User: The target is V-type proton ATPase subunit E from Eubacteriales: MSVTVEGKLELFKRVLFEHVEKDWAERKKKLAEELEQKLNEERKEYEKQIKAIMEDAKKRAEAKRTAILAAIQEDKEQEIIKKKEELFRELTESLKKWAGEFVKSDGYKEFMNKNLNQALDLMEGQNLVLILTNRDMDALGSFIKEKVAQRVDRKNIEITGHKEDIIGGFIIEDREKGIVADFSIKALIDEAKEYMGKLLYEKLDEVLKA
The starting design is a 67-residue minibinder: MRRERLEAAAADARRRMANQSPPSYRIYRRDADGRLVLIERGRNDDLEAFIEELVETALERVAESRR

Computed backbone of the complex, before any changes:
Amino acid sequence: MSVTVEGKLELFKRVLFEHVEKDWAERKKKLAEELEQKLNEERKEYEKQIKAIMEDAKKRAEAKRTAILAAIQEDKEQEIIKKKEELFRELTESLKKWAGEFVKSDGYKEFMNKNLNQALDLMEGQNLVLILTNRDMDALGSFIKEKVAQRVDRKNIEITGHKEDIIGGFIIEDREKGIVADFSIKALIDEAKEYMGKLLYEKLDEVLKA
Amino acid sequence: MRRERLEAAAADARRRMANQSPPSYRIYRRDADGRLVLIERGRNDDLEAFIEELVETALERVAESRR
């Protein structure tokens, strides 16, 4: 009997203790699962933030790289434009220099004679003005007057100077018809500059890009 | 040497200008406002050849300076 009563009590304690232990184990397991879930959620949230920060940094770096490359390309284009202008100016001055030498050369007188004949073939009026430089009036005036007198009545043409901006050659105007014939060295130079500018701008890009 | 070639081209251009046929010229008509309107232009092939030589010589200078 005493052994039987003590045995039943022992069994009851064991069953009760086992329930308590099981209940604590389940609670600990549930808390551990809840903590793990919260840690995973925070880890995922930080991973999202890191990814977003890295993507933003990547986008900003790409934008900055693109902006730097565009600025470099613009600077290169400006340098090319500047070199074209410098070279055109240098060549223009060379062109003006040898034109100035030409108007002092032995060939200039024949040039004037040929151009006068052509101009007087084109100009058939009674109210003409032949315009020269002062230098040419002084150096070639009697020659020019003689050549003009062979072709045109003196009363139908006026020969005048003071047109130094033409470098050389002449301008002839028919006041009655409003026709102006420009046979000046300045017009020749301007024609040359147009062609020179076209060639230079077409060809310099090839040289500078190579 | 490049200076020598340019000087030779310039001398040749002066010779050609002295002997040009047809001459280089521009003919204008004065309009009602007093402005000049271009109606005819005479061009000279020798001038264009000289300008081509001038440009090519300058471009050779640029190409050499970049090397």
Where does it sit?

Reply: Its first strand pairs with the target's strand from G178 to D182. Its first helix lies against target W98 and F102, and its second covers a largely hydrophobic surface including target L91, L95, Y195 and M196. All structures and outcomes here are computed, not measured, and real binding may differ.

User: Would you expect A10M/A13W to loosen this binder's hold on the target?

Reply: No, the predicted hold is about the same, so the starting design remains the parent sequence. Both first-helix alanines only graze target W98. Their larger replacements rest against it, and the new tryptophan also reaches target L188. Binder F50 loses contact with target W98, which may offset the gain.

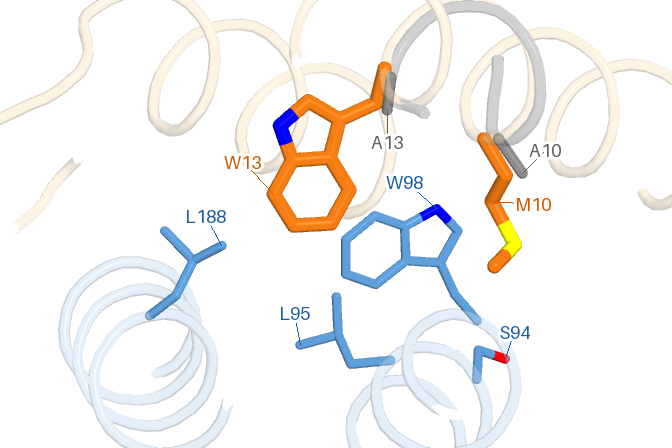
A10M/A13W beside target W98 and L188, with old side chains gray, new ones orange and target residues blue. Dashes in these pictures mark polar contacts in a single prediction; only those that persist from model to model count as bonds in the text.

User: Determine whether the A58L/R66L variant retains, exceeds, or falls short of the parent sequence's binding.

Reply: It is predicted to retain it, and is not carried forward. In the second helix, binder L58 meets target L91 as alanine does. Binder L66 touches target V207 and L208 but lacks arginine's hydrogen bond to the L208 backbone. The pose shifts, and gains may balance losses.

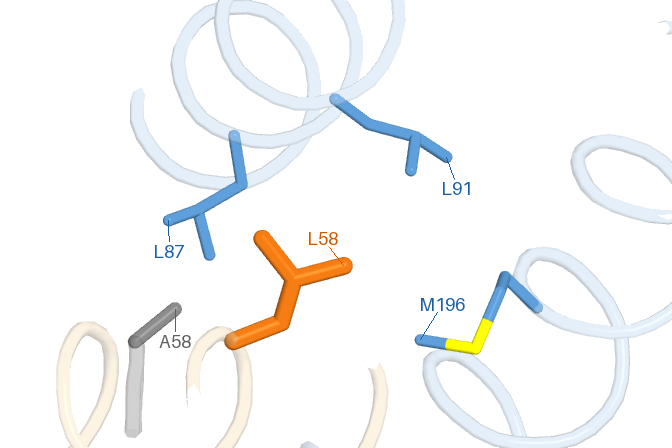
A58L with target L87, L91 and M196.

User: Tell me whether Y25L/F50R affects how the binder binds the target.

Reply: It seems to: predicted binding weakens. In the parent sequence, strand residue Y25 covers target L122 and F183, and helix residue F50 meets target W98. The variant cannot be placed reliably, so its contacts are unknown, though losing two rings and adding a charge may suit these nonpolar surfaces poorly.

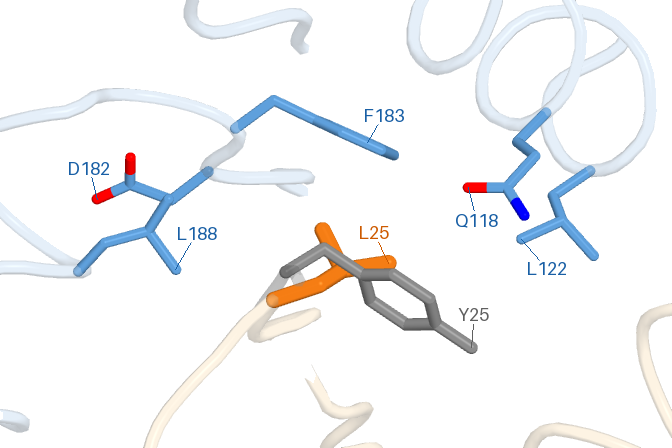
Y25L with target Q118, L122 and F183.

User: What happens to binding when the binder carries I27V/R66H?

Reply: Predicted binding improves greatly, and this becomes the parent sequence. On the binder's first strand, I27 rests on target A181, whereas V27 only brushes it and its neighbours. Binder H66 keeps arginine's contact and hydrogen bond with target L208. Elsewhere, binder A10 gains a backbone hydrogen bond to target W98, and binder Y25 reaches target Q118. These modest changes do not clearly explain the gain, and neither substitution can be credited alone.

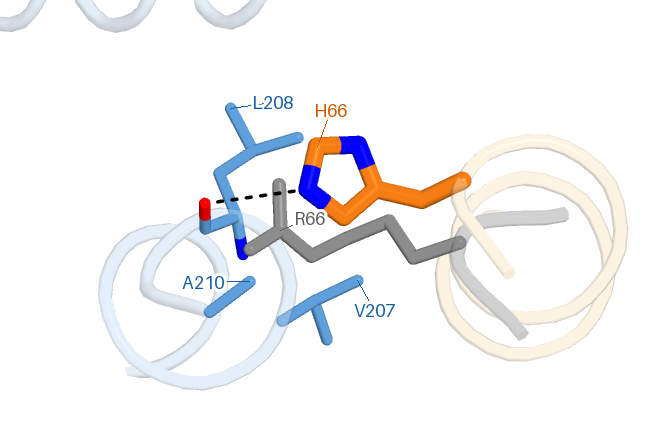
R66H with target V207, L208 and A210.

User: Would you expect A18S/L54Q to loosen the hold?

Reply: Yes, the modelled hold loosens sharply. Binder A18 touches target G107, while serine finds no stable partner. Binder L54 nestles against target L91 and L95, while glutamine only skims L91 and S94. Polar groups probably fit these spots poorly.

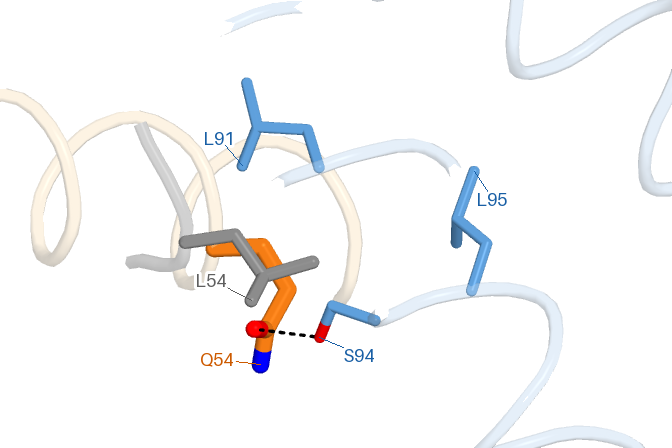
L54Q with target L91, S94 and L95.

User: Does A13L/A58V retain, exceed, or fall short of the parent sequence's binding?

Reply: It is expected to retain it, and is not adopted. The binder repositions: its residue 13 moves from target W98 to Y195 and L199, and its residue 58 from target L91 to L95, W98 and M196. One set of hydrophobic contacts may stand in for another.

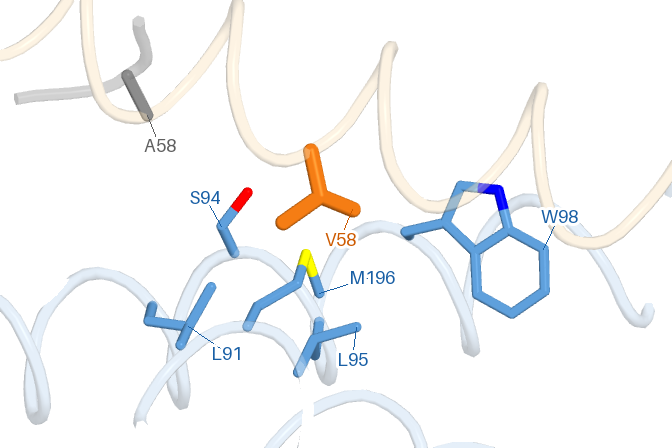
A58V with target L95, W98 and M196, the old binder laid onto the new pose.

User: Tell me whether I51V/L54A affects binding.

Reply: It seems to: computed binding is much weaker. Binder V51 keeps isoleucine's contacts with target A192, Y195 and M196 but loses L95. Binder A54 also loses target L95 and hardly reaches L91. Shortening both second-helix side chains probably leaves this patch underfilled.

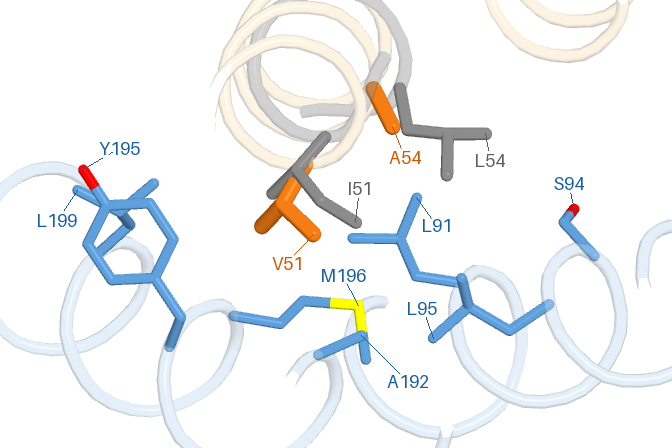
I51V/L54A with target L91, L95, Y195 and M196.

User: What happens when the binder carries R26Y/I51M?

Reply: Predicted binding deteriorates badly. Binder Y26 keeps the backbone pairing with target D182, touches A187 and hydrogen-bonds to E191. But the pose shifts, and binder M51 trades target L95, Y195 and M196 for L188 and E191. Flexible methionine may anchor the helix less well than isoleucine.

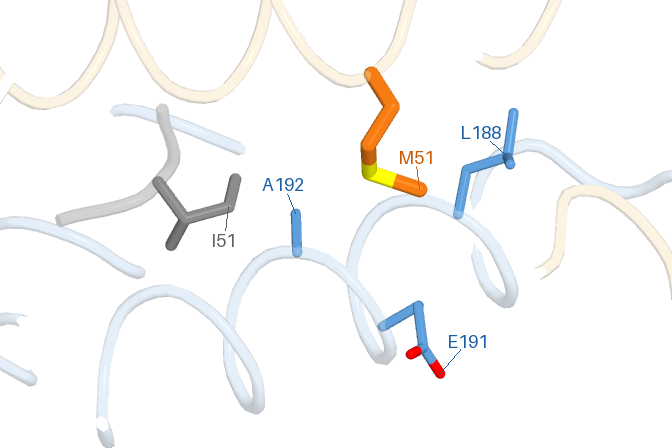
I51M with target L188, E191 and A192, the old binder laid onto the new pose.

User: Would you expect R30W/V62T to loosen the hold?

Reply: Yes, it is predicted to loosen greatly. Binder W30 preserves strand pairing with target G178 and adds contact with V180, but forfeits arginine's salt bridge to target E173. Binder V62 sits against target L87 and V207, whereas the more polar threonine only grazes L87 and E90. Either loss could matter.

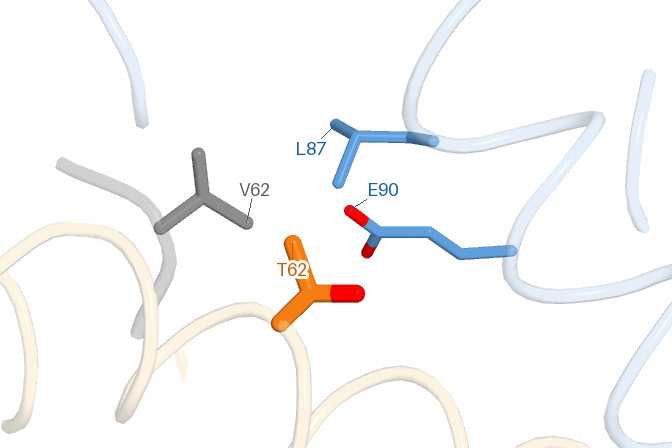
V62T with target L87 and E90, the old binder laid onto the new pose.

User: Determine whether R41N/F50M retains, exceeds, or falls short of the parent sequence's binding.

Reply: It falls far short in the prediction. On the binder's second strand, neutral N41 loses the salt bridge to target E191. Binder M50 keeps target W98 but exchanges L95 for F102 and F111 as the pose moves. The charge, the ring or both may help orient the binder.

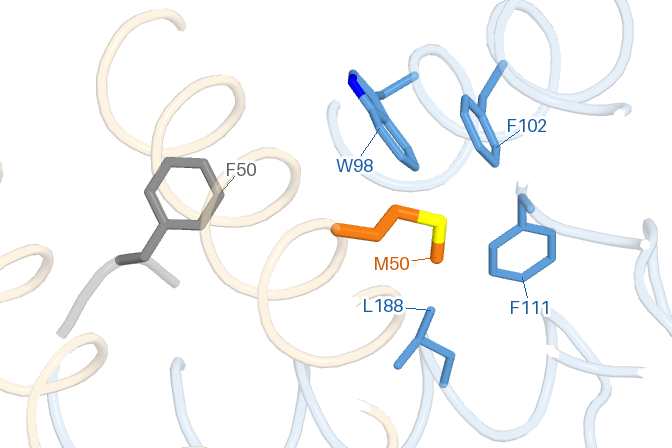
F50M with target W98, F102 and F111, the old binder laid onto the new pose.

User: Tell me whether Y25F/I51L affects binding.

Reply: It seems to: modelled binding weakens greatly, and the pose changes. Binder F25 retains target Q118 and F183 but loses L122, while binder L51 keeps only target A192. The tyrosine hydroxyl or isoleucine's branching near the backbone may matter, however conservative these substitutions look.

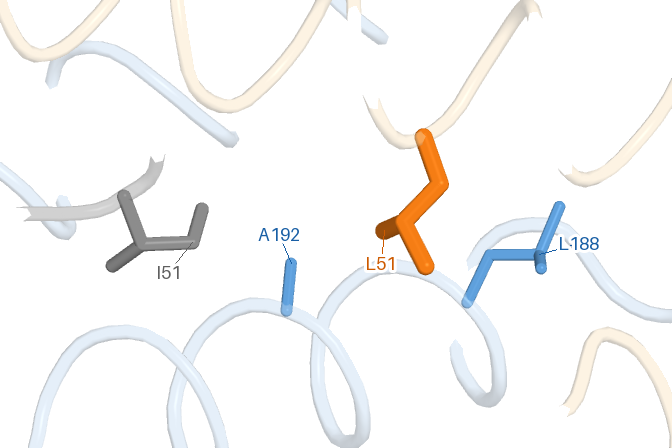
I51L with target L188 and A192, the old binder laid onto the new pose.

User: What happens to binding with Y25R/L54F?

Reply: It is expected to deteriorate sharply. Binder R25 still lies along target L122 and F183 but loses Q118. Binder F54 keeps target L91 but meets S94 instead of L95, suggesting that a ring cannot reproduce leucine's fit. The binder's first helix also loses contacts with target W98 and F102.

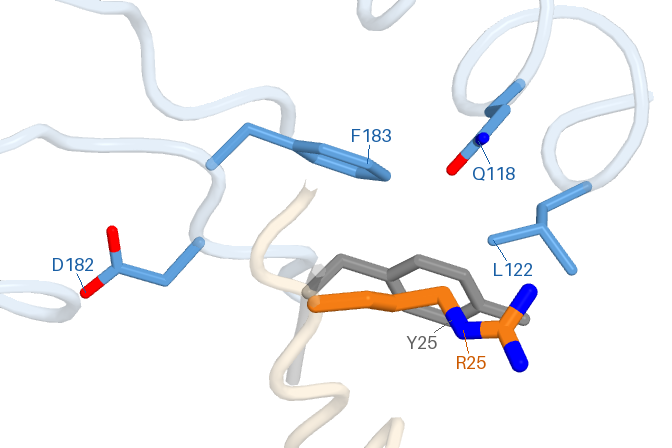
Y25R with target Q118, L122 and F183.

User: Would you expect R26Q/A58G to loosen the hold?

Reply: No, the computed hold is about level, and the parent sequence stays. Binder Q26 keeps its pairing with target D182 and adds a hydrogen bond to E191. Binder G58, lacking a side chain, leaves target L91 and brushes S94 and M196 in a shifted pose. These effects may cancel.

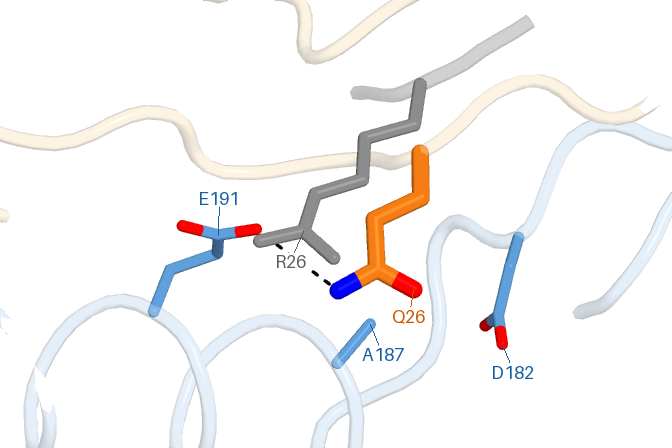
R26Q with target D182, A187 and E191.

User: Does R41Y/L54Y retain, exceed, or fall short of the parent sequence's binding?

Reply: It is predicted to fall far short. Binder Y41 gives up the salt bridge to target E191 and finds no lasting contact. Binder Y54 leaves target L91 and lies against S94, L95 and W98 as the binder shifts. Its ring may be too bulky for leucine's place.

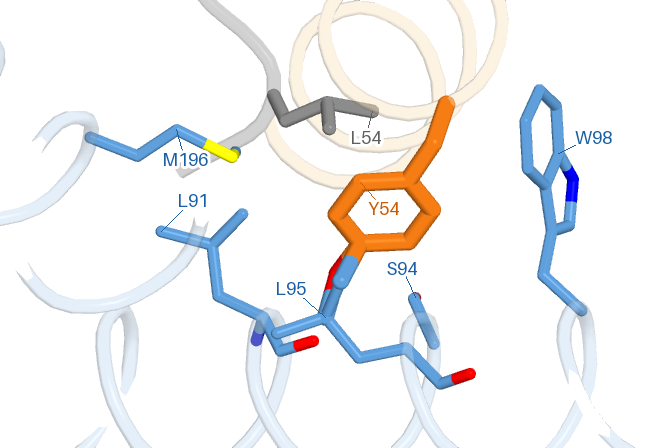
L54Y with target L91, L95 and W98, the old binder laid onto the new pose.

User: Tell me whether E56A/V62F affects binding.

Reply: It seems to: predicted binding drops steeply. Binder A56 loses glutamate's faint contact with target K203, and binder F62 keeps target L87 but loses V207. Phenylalanine may fit worse than compact valine, though the lost charge could contribute.

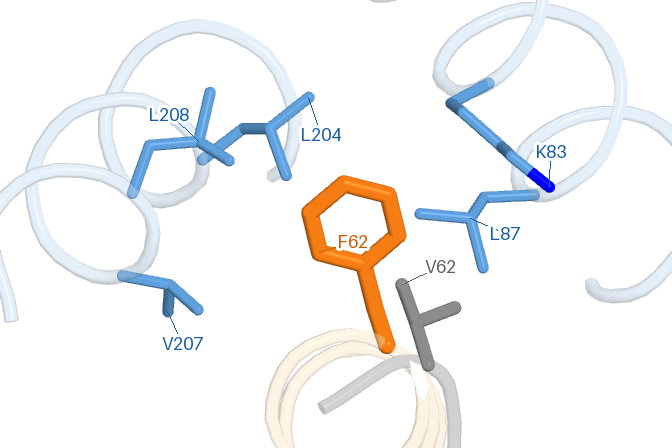
V62F with target L87, L204 and V207.

User: What happens when the binder carries R26E/I51V?

Reply: Predicted binding improves, and both substitutions are kept. Binder E26 preserves backbone pairing with target D182, although their negative charges lie close. Binder V51 loses target L95 but holds A192, Y195 and M196, and binder Q20 gains contact with target F111. The contacts do not readily explain the improvement. Since valine is tolerated here, the I51V/L54A setback probably reflects L54A or that combination.

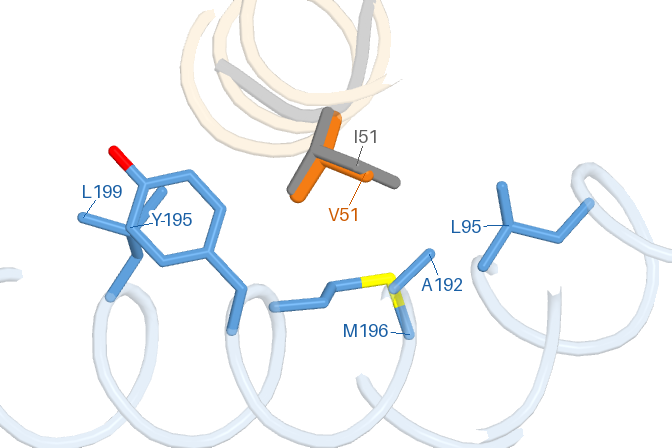
I51V with target L95, A192, Y195 and M196.

User: Which design is best overall?

Reply: The one carrying R26E/I27V/I51V/R66H, predicted to bind far better than the start: MRRERLEAAAADARRRMANQSPPSYEVYRRDADGRLVLIERGRNDDLEAFVEELVETALERVAESHR

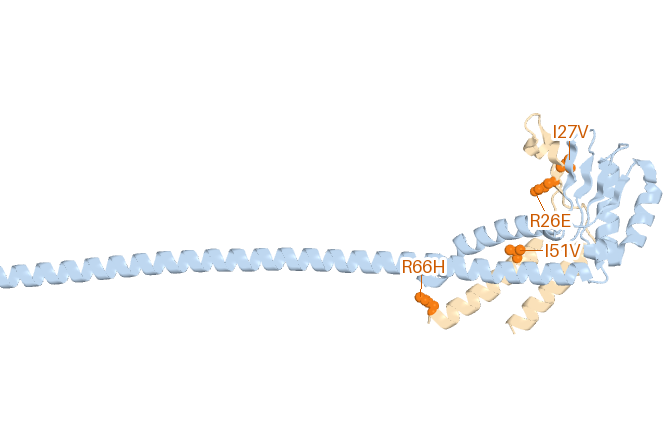
The final complex, with the target pale blue, the binder pale orange and the R26E/I27V/I51V/R66H side chains as orange spheres.

User: What does this target want from a binder?

Reply: The predictions favor a closely fitted hydrophobic helix: valine or isoleucine at binder position 51 against target A192, Y195 and M196, leucine at 54 against target L91 and L95, and valine at 62 against target L87. They also favor aromatic binder F50 beside target W98, binder Y25 over target L122 and F183, and a first helix seated on target W98 and F102.

Binder positions 26, 28 and 30 pair with the target's strand through their backbones, which may explain why 26 accepts arginine, glutamine or glutamate. Binder V27 and H66 are favored together, as is keeping R30 and R41, while 13 and 58 are permissive.

Because substitutions come in pairs, individual preferences are inferences. With that limit, the predictions argue against leucine or methionine at binder position 51, tiny, polar or aromatic residues at 54, threonine or phenylalanine at 62, and replacing Y25 or F50.